Side-chain changes in a minibinder against a beta-lactamase-related protein

The target is a beta-lactamase-related domain-containing protein from Hyphomicrobiales.

Target sequence: MPILDFMTGNAIAGVLQRGERGRRYQAILNGLTPLELQNVRAALDAKISRDDIHTAGWMPGNDWNNTPFQPIFDGPAQHDFSWSGLMFGLMVLEAFERHPDDWLTGKFEVNGVDIGSRTYWRRRY

Starting binder sequence: SYVEVEQNDDGNIVVVIEPDAKEVYILIAAMNEDGEVVKGILQEAKGDVDVVAPGLKPGHYTVKILIVDKETGLQEIDVIEFDLN

The predicted pose of the binder on its target:
């Protein structure tokens, strides 16, 4: 289902297919084995199913070791923390696009501090 | 729920919220006249709350407020146009 921007109401469309983000997405797909990719997708699908509101930067937790997400850091992100975060965010976007429900997205602060990643929530209005 | 946008004595946008639900998530986004989202706030609340959105310059804003009932998941949305002086 299309993800909608909360403020504008516009669909977040074609992000994974175009430009720099499209190239990064392809790098992820090419840099992971089919099993690693399946594990990333399954882990994200499970996390999305647990709650109605999700913030991308908080989904993997503080330590990627022994998680399905570690191969992103080790492979396509070349052990770069910033690239890992950007690539992880694209996989999160992919997971919400794949989801059968309607999702909205935005960027928010908590207690005056920028979260630094997108928040997604299931539309229920 | 009751929602209003005002300007406080410090000159900041304040979103005044009196939720119907006991415990809520509050999501606020402000868009300027150029169509840019210049402020987004996520906050939890138990009861009435004033949410301050500091650091915005004078101008016209579209403010979207989403209130999510933590218990039921039901959501309310308000869209308020506001002139910050």
């Amino acid at each position: 289902m299309p993800i909608l921007d909360f403020m504008t109401g516009n669909a977040i469309a074609g992000v994974l297919q175009r430009g720099e983000r499209g190239r990064r997405y392809q790098a992820i797909l090419n840099g992971l084995t089919p099993l690693e990719l399946q594990n990333v997708r399954a882990a994200l699908d499970a996390k999305i199913s647990r709650d109605d509101i999700h913030t991308a930067g908080w989904m993997p937790g503080n330590d990627w070791n022994n998680t399905p997400f570690q191969p992103i850091f080790d492979g396509p992100a070349q052990h770069d923390f910033s690239w890992s975060g950007l690539m992880f965010g694209l996989m999160v976007l992919e997971a919400f696009e794949r989801h059968p429900d309607d999702w909205l997205t935005g960027k928010f602060e908590v207690n005056g501090v920028d979260i630094g990643s997108r928040t997604y929530w299931r539309r229920r209005y | 729920s009751y929602v209003e946008v005002e300007q406080n004595d410090d000159g900041n946008i304040v979103v005044v919220i009196e939720p119907d639900a006991k415990e809520v998530y509050i999501l606020i986004a402000a868009m300027n006249e150029d169509g840019e989202v210049v402020k987004g706030i996520l906050q939890e609340a138990k009861g009435d709350v004033d949410v301050v959105a500091p650091g915005l310059k004078p101008g016209h804003y579209t403010v979207k407020i989403l209130i999510v009932d933590k218990e039921t998941g039901l959501q309310e949305i308000d869209v308020i146009e506001f002139d910050l002086n």

Every structure and outcome here is a computer prediction, and none is a laboratory measurement.

Following Q75E, how does the binder's predicted binding compare with that of the starting design, our first baseline?

Result: It is predicted to bind worse. Q75, on binder strand 7, hydrogen bonds to the backbone of target R122 and R124 and lies against R124 and Y125. With glutamate, the binder has no reliable placement. Glutamate has a similar shape but cannot donate a hydrogen bond to a backbone carbonyl, which may explain the loss.

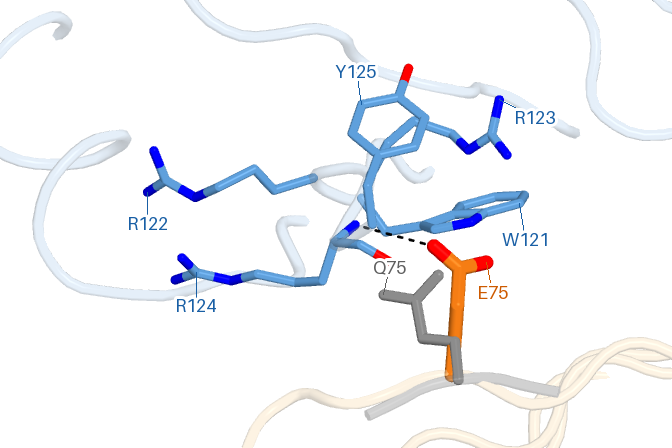
Q75E near target R122, R124 and Y125, with the old side chain gray, the new one orange and target residues blue. In every panel, a dashed line is a polar contact in that particular model; the text counts only contacts that most of the models share.

Is predicted binding gained or reduced with L42K?

Result: Reduced. On binder strand 4, L42 rests against target F108 and V110 while its backbone hydrogen bonds to that of E109. The lysine variant cannot be placed with confidence. A charged side chain probably suits these hydrophobic neighbours poorly.

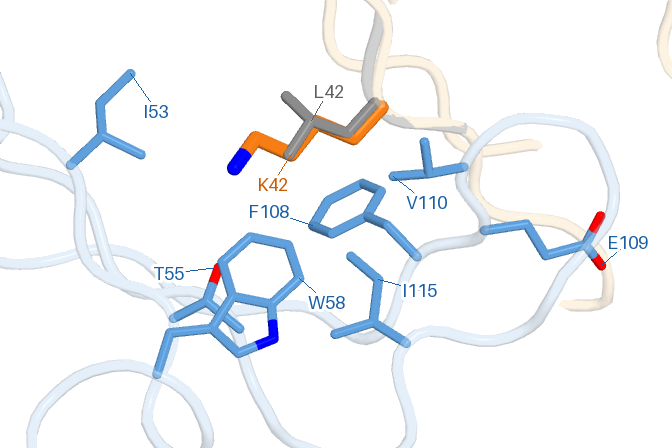
L42K with nearby target residues, including F108, E109 and V110.

Is the target expected to be bound less tightly after G40N?

Result: Yes, less tightly. G40, also on binder strand 4, pairs its backbone with that of target E109. Asparagine leaves the modelled complex uncertain. Having no side chain, glycine may let the two backbones approach more closely than other residues allow.

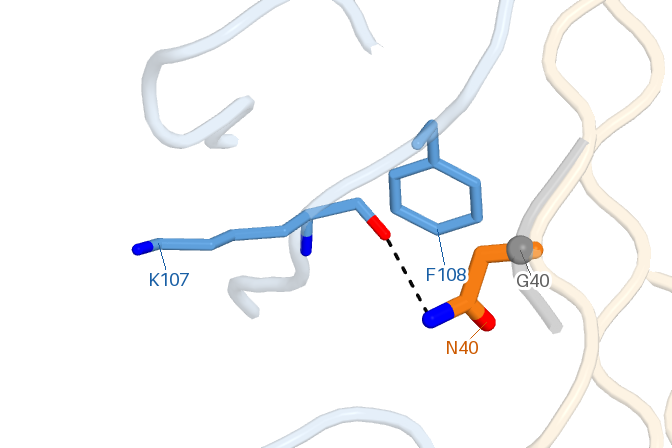
G40N beside target K107 and F108.

Going by the prediction, can I order T62S without worrying about losing binding?

Result: No, binding is expected to drop. T62, on binder strand 6, touches target M7, and with serine no dependable arrangement emerges. Serine keeps the hydroxyl but lacks the methyl group, suggesting that nonpolar surface is the useful feature here.

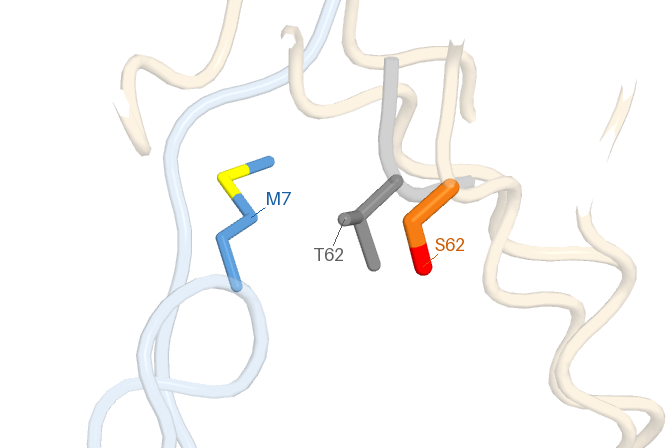
T62S beside target M7.

Would ordering Q75W give me a better predicted binder than I have now?

Result: No, a worse one. The variant has no clear position on the target. Tryptophan offers more surface for packing, but its bulky, rigid ring probably cannot reproduce glutamine's hydrogen bonds to the backbone of target R122 and R124.

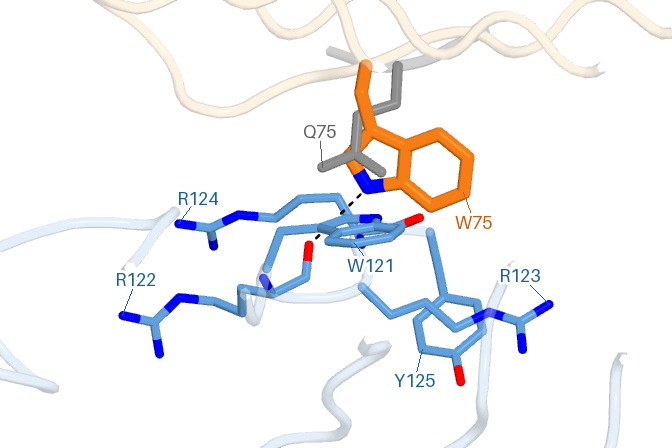
Q75W alongside target residues W121 through Y125.

Following K39Q, how does the binder compare with the baseline in modelled binding?

Result: It is predicted to bind worse. K39, on binder strand 4, forms a salt bridge with target E109, and the glutamine variant's placement is uncertain. Glutamine is polar but neutral, so the positive charge appears to matter opposite this glutamate.

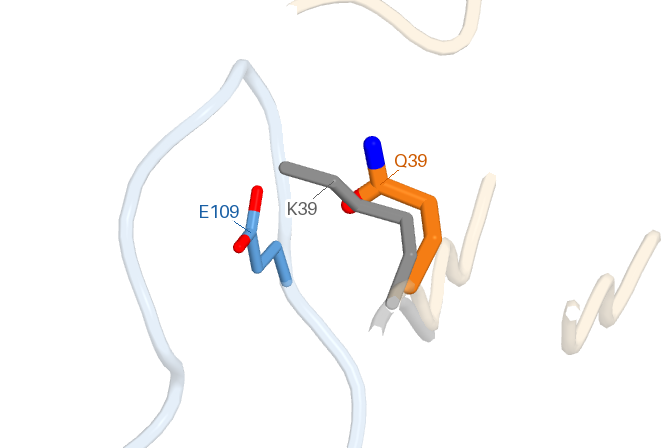
K39Q beside target E109.

Is computed binding gained or reduced with Q75M?

Result: Reduced. No trustworthy complex emerges. Methionine is flexible and close to glutamine in size, but has no side-chain donor for the backbone of target R122 or R124. Together with the glutamate and tryptophan variants, this points to the amide as the feature that counts.

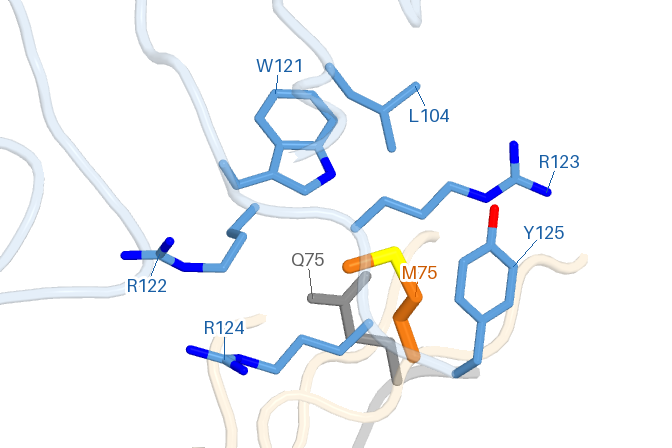
Q75M with target L104 and W121 through Y125.

Will the target be bound less tightly after G40H, according to the prediction?

Result: Yes, less tightly. With histidine, the complex is too uncertain to show whether the backbone bond to target E109 survives. As with asparagine, a side chain may crowd the place where the chains meet.

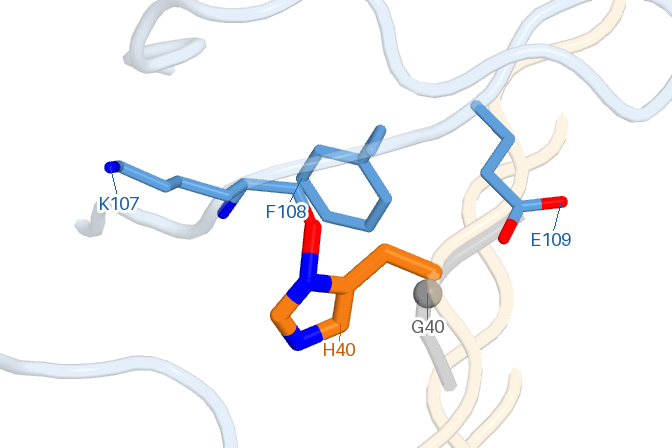
G40H near target K107, F108 and E109.

Can I order I65Y without expecting to lose binding?

Result: Yes, predicted binding holds about steady. I65, on binder strand 6, has no consistent target contact, and tyrosine only grazes target F6. Meanwhile, binder K64 loses its hydrogen bond to the backbone of target M7, and binder L66 and Q75 no longer lie against target Y125. The contacts shift without a clear benefit, so the baseline keeps I65.

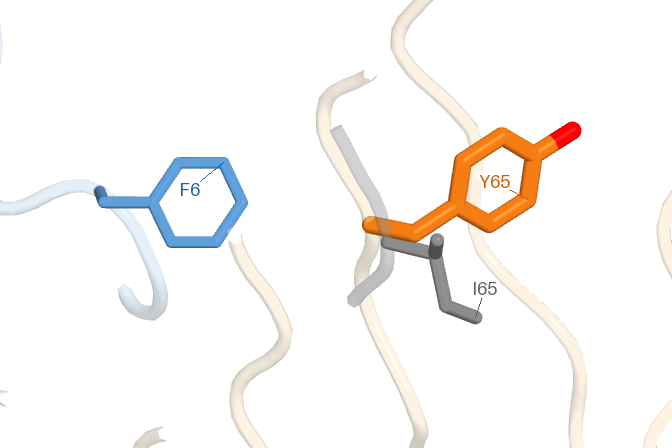
I65Y beside target F6.

Would G40F give me a binder predicted to be better than the baseline?

Result: No, a worse one. Where glycine pairs with the backbone of target E109, phenylalanine yields no convincing fit. Although target M7 and F108 offer hydrophobic surface nearby, there may simply be no room for the ring.

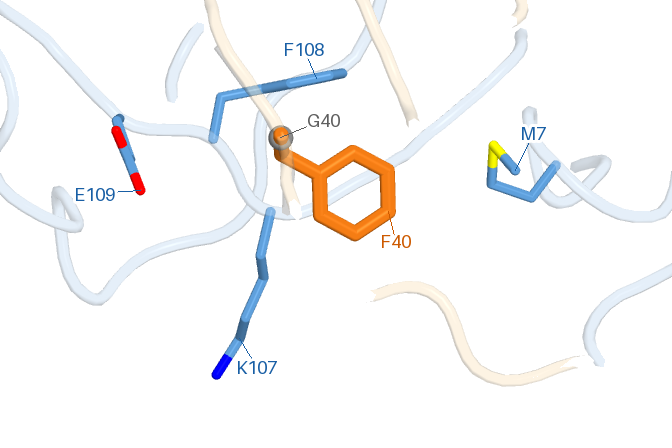
G40F among target M7, K107, F108 and E109.

Following T62I, how does predicted binding compare with the baseline?

Result: The variant is predicted to bind better. Isoleucine sits against target M7, just as threonine does, so the gain comes with no new partner. Replacing a hydroxyl with hydrocarbon probably suits the methionine side chain, a reading that also fits the loss with serine. T62I joins the baseline.

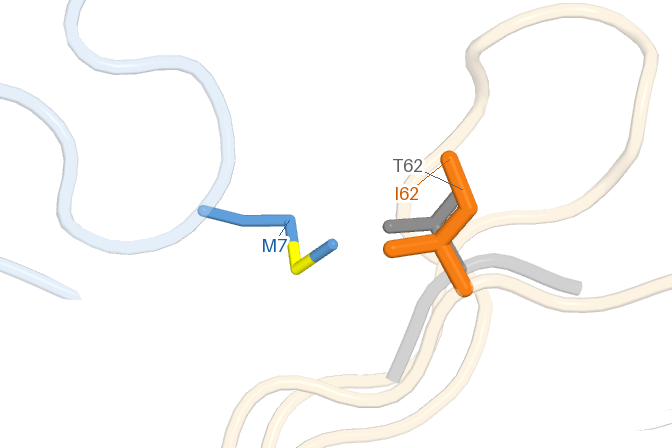
T62I next to target M7.

With T62I in place, is predicted binding gained or reduced with Q75E?

Result: Greatly reduced. Baseline Q75 still hydrogen bonds to the backbone of target R122 and R124, and glutamate again leaves the binder's position unresolved. The improvement near target M7 apparently cannot make up for losing the amide.

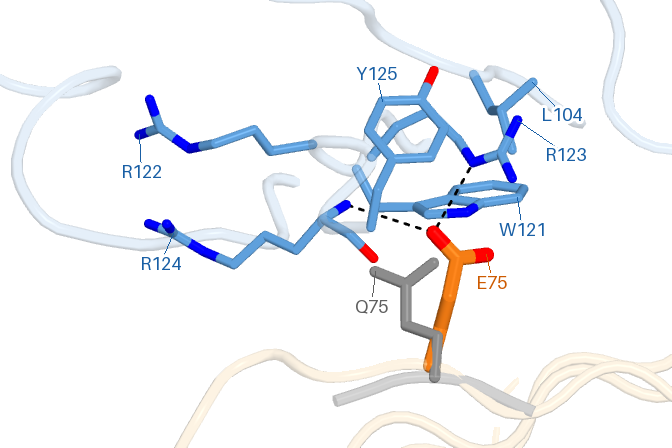
Q75E with target L104 and the stretch from W121 to Y125.

Is the target predicted to be bound less tightly after G40S?

Result: Yes, far less tightly. The baseline's backbone pairing with target E109 gives way to an uncertain complex. Serine is among the smallest replacements available, so this site may need either the space glycine leaves or the backbone shapes it permits.

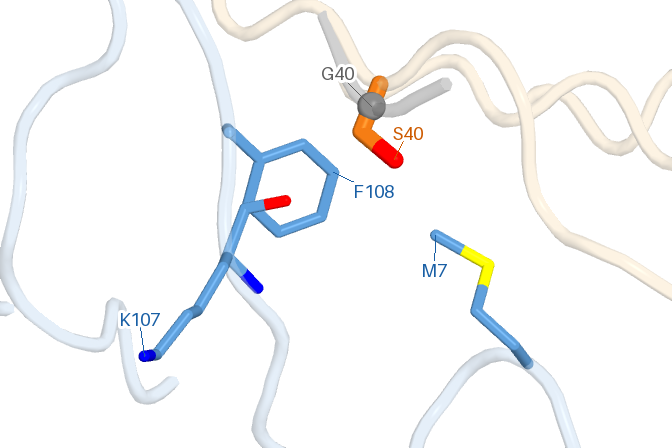
G40S near target M7, K107 and F108.

Can I order G40M without worrying about a loss of predicted binding?

Result: No, binding is expected to drop sharply. The variant finds no reliable seat on the target. Even a flexible, unbranched side chain seems unable to fit where binder G40 meets the backbone of target E109.

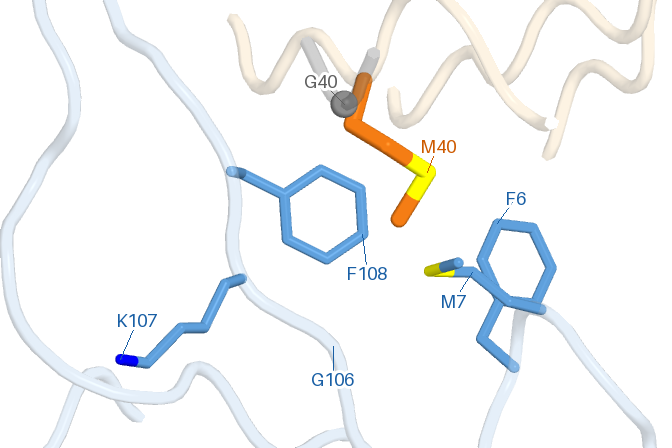
G40M with target F6, M7, G106, K107 and F108.

Would ordering A29Q give me a better modelled binder than I have now?

Result: Yes, a better one. A29, on binder strand 3, touches target F6 and M7. Glutamine keeps those contacts and also reaches target F108, while binder I62 loses its contact with M7. The longer side chain probably fills space that alanine leaves open, since even a polar residue can pack against nonpolar neighbours through its methylene groups and flat amide. The baseline becomes A29Q/T62I.

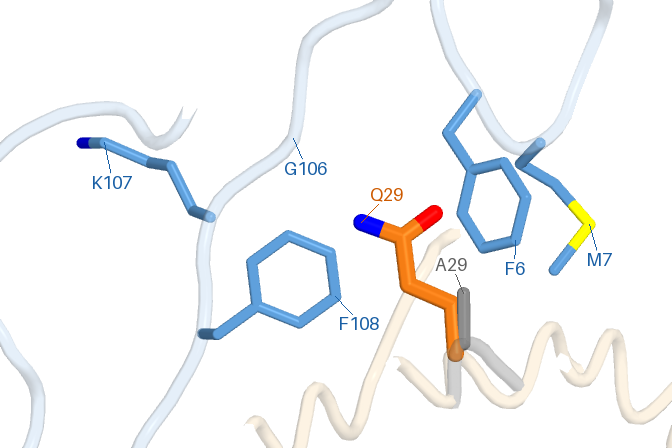
A29Q among target residues including F6, M7 and F108.

Following G40S, how does the binder's predicted binding compare with this new baseline?

Result: It is predicted to bind far worse. Binder G40 still pairs with the backbone of target E109, and serine once more gives no credible placement. The added packing from Q29 does not appear to relax the preference for glycine.

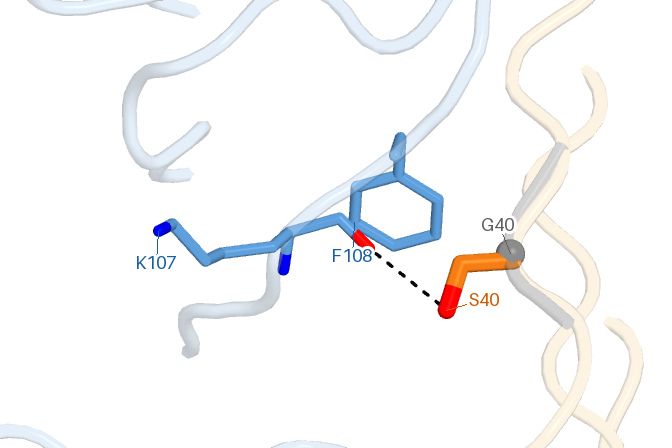
G40S beside target K107 and F108.

Is modelled binding gained or reduced with V68L?

Result: Gained. V68, on binder strand 6, makes no lasting contact with the target, whereas leucine rests against target W121. Its extra carbon likely provides the reach to cover more of this aromatic side chain. V68L is carried forward, making the baseline A29Q/T62I/V68L.

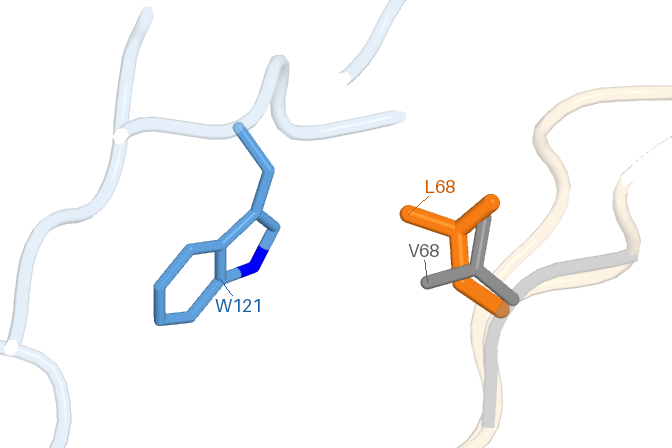
V68L beside target W121.

Should I expect the target to be bound less tightly after Y2E?

Result: No, it is predicted to be bound about equally tightly. Neither tyrosine nor glutamate at this position on binder strand 1 engages the target consistently, which probably explains why so large a change in chemistry matters so little. The baseline keeps Y2.

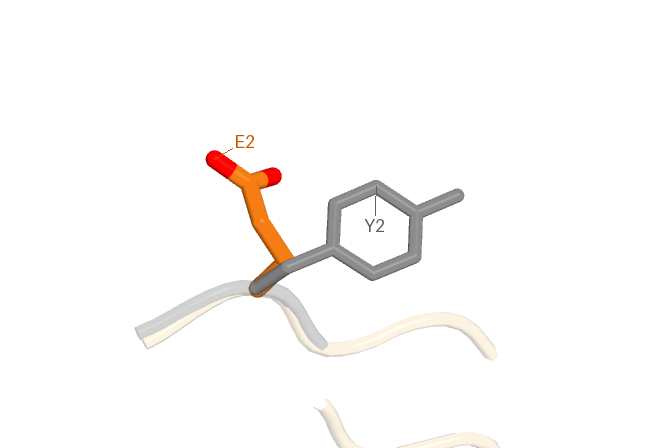
Y2E, with no target residue close enough to be drawn.

The best design overall is A29Q/T62I/V68L. It is predicted to bind far better than the starting design, and its interface is modelled with confidence.

Final binder sequence: SYVEVEQNDDGNIVVVIEPDAKEVYILIQAMNEDGEVVKGILQEAKGDVDVVAPGLKPGHYIVKILILDKETGLQEIDVIEFDLN

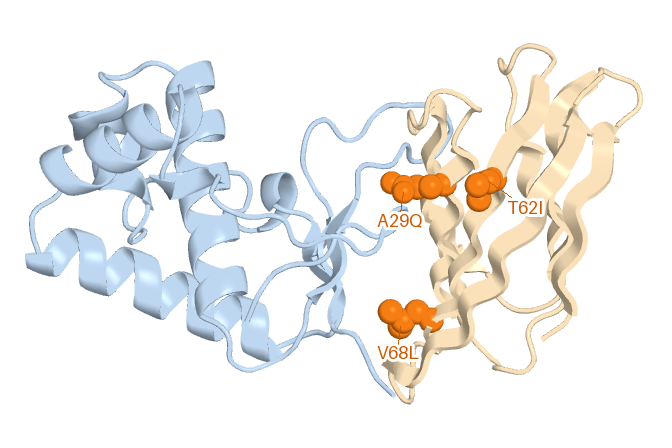
The whole final complex, with the target pale blue, the binder pale orange and the side chains changed by A29Q/T62I/V68L as orange spheres.

Against this target, the predictions favor a binder whose strand 4 pairs with the backbone of target E109 through G40 and L42. They favor glycine at binder position 40, where asparagine, histidine, phenylalanine, serine and methionine all fare worse. Nearby, they prefer a positive charge at K39 for target E109 and a hydrophobic side chain at L42 for target F108 and V110. At binder position 75, glutamine is preferred over glutamate, tryptophan and methionine. In the final design it hydrogen bonds to the backbone of target R122 and lies against R123.

The predicted gains appear to come from modestly larger side chains facing the target's nonpolar surface: glutamine at binder position 29 for F6, M7 and F108, and leucine at 68 for W121. Isoleucine at 62 is favored too, although its contribution is not retested once Q29 is present and its M7 contact is gone. The remaining packing comes from binder Y25, L27, M31, V37, K64 and L66, which together cover target F6, M7, I53, F108 and W121, but no variant tests them. The predictions argue against adding a side chain at binder position 40, removing the charge at 39, placing lysine at 42, shrinking 62 or giving up the amide at 75.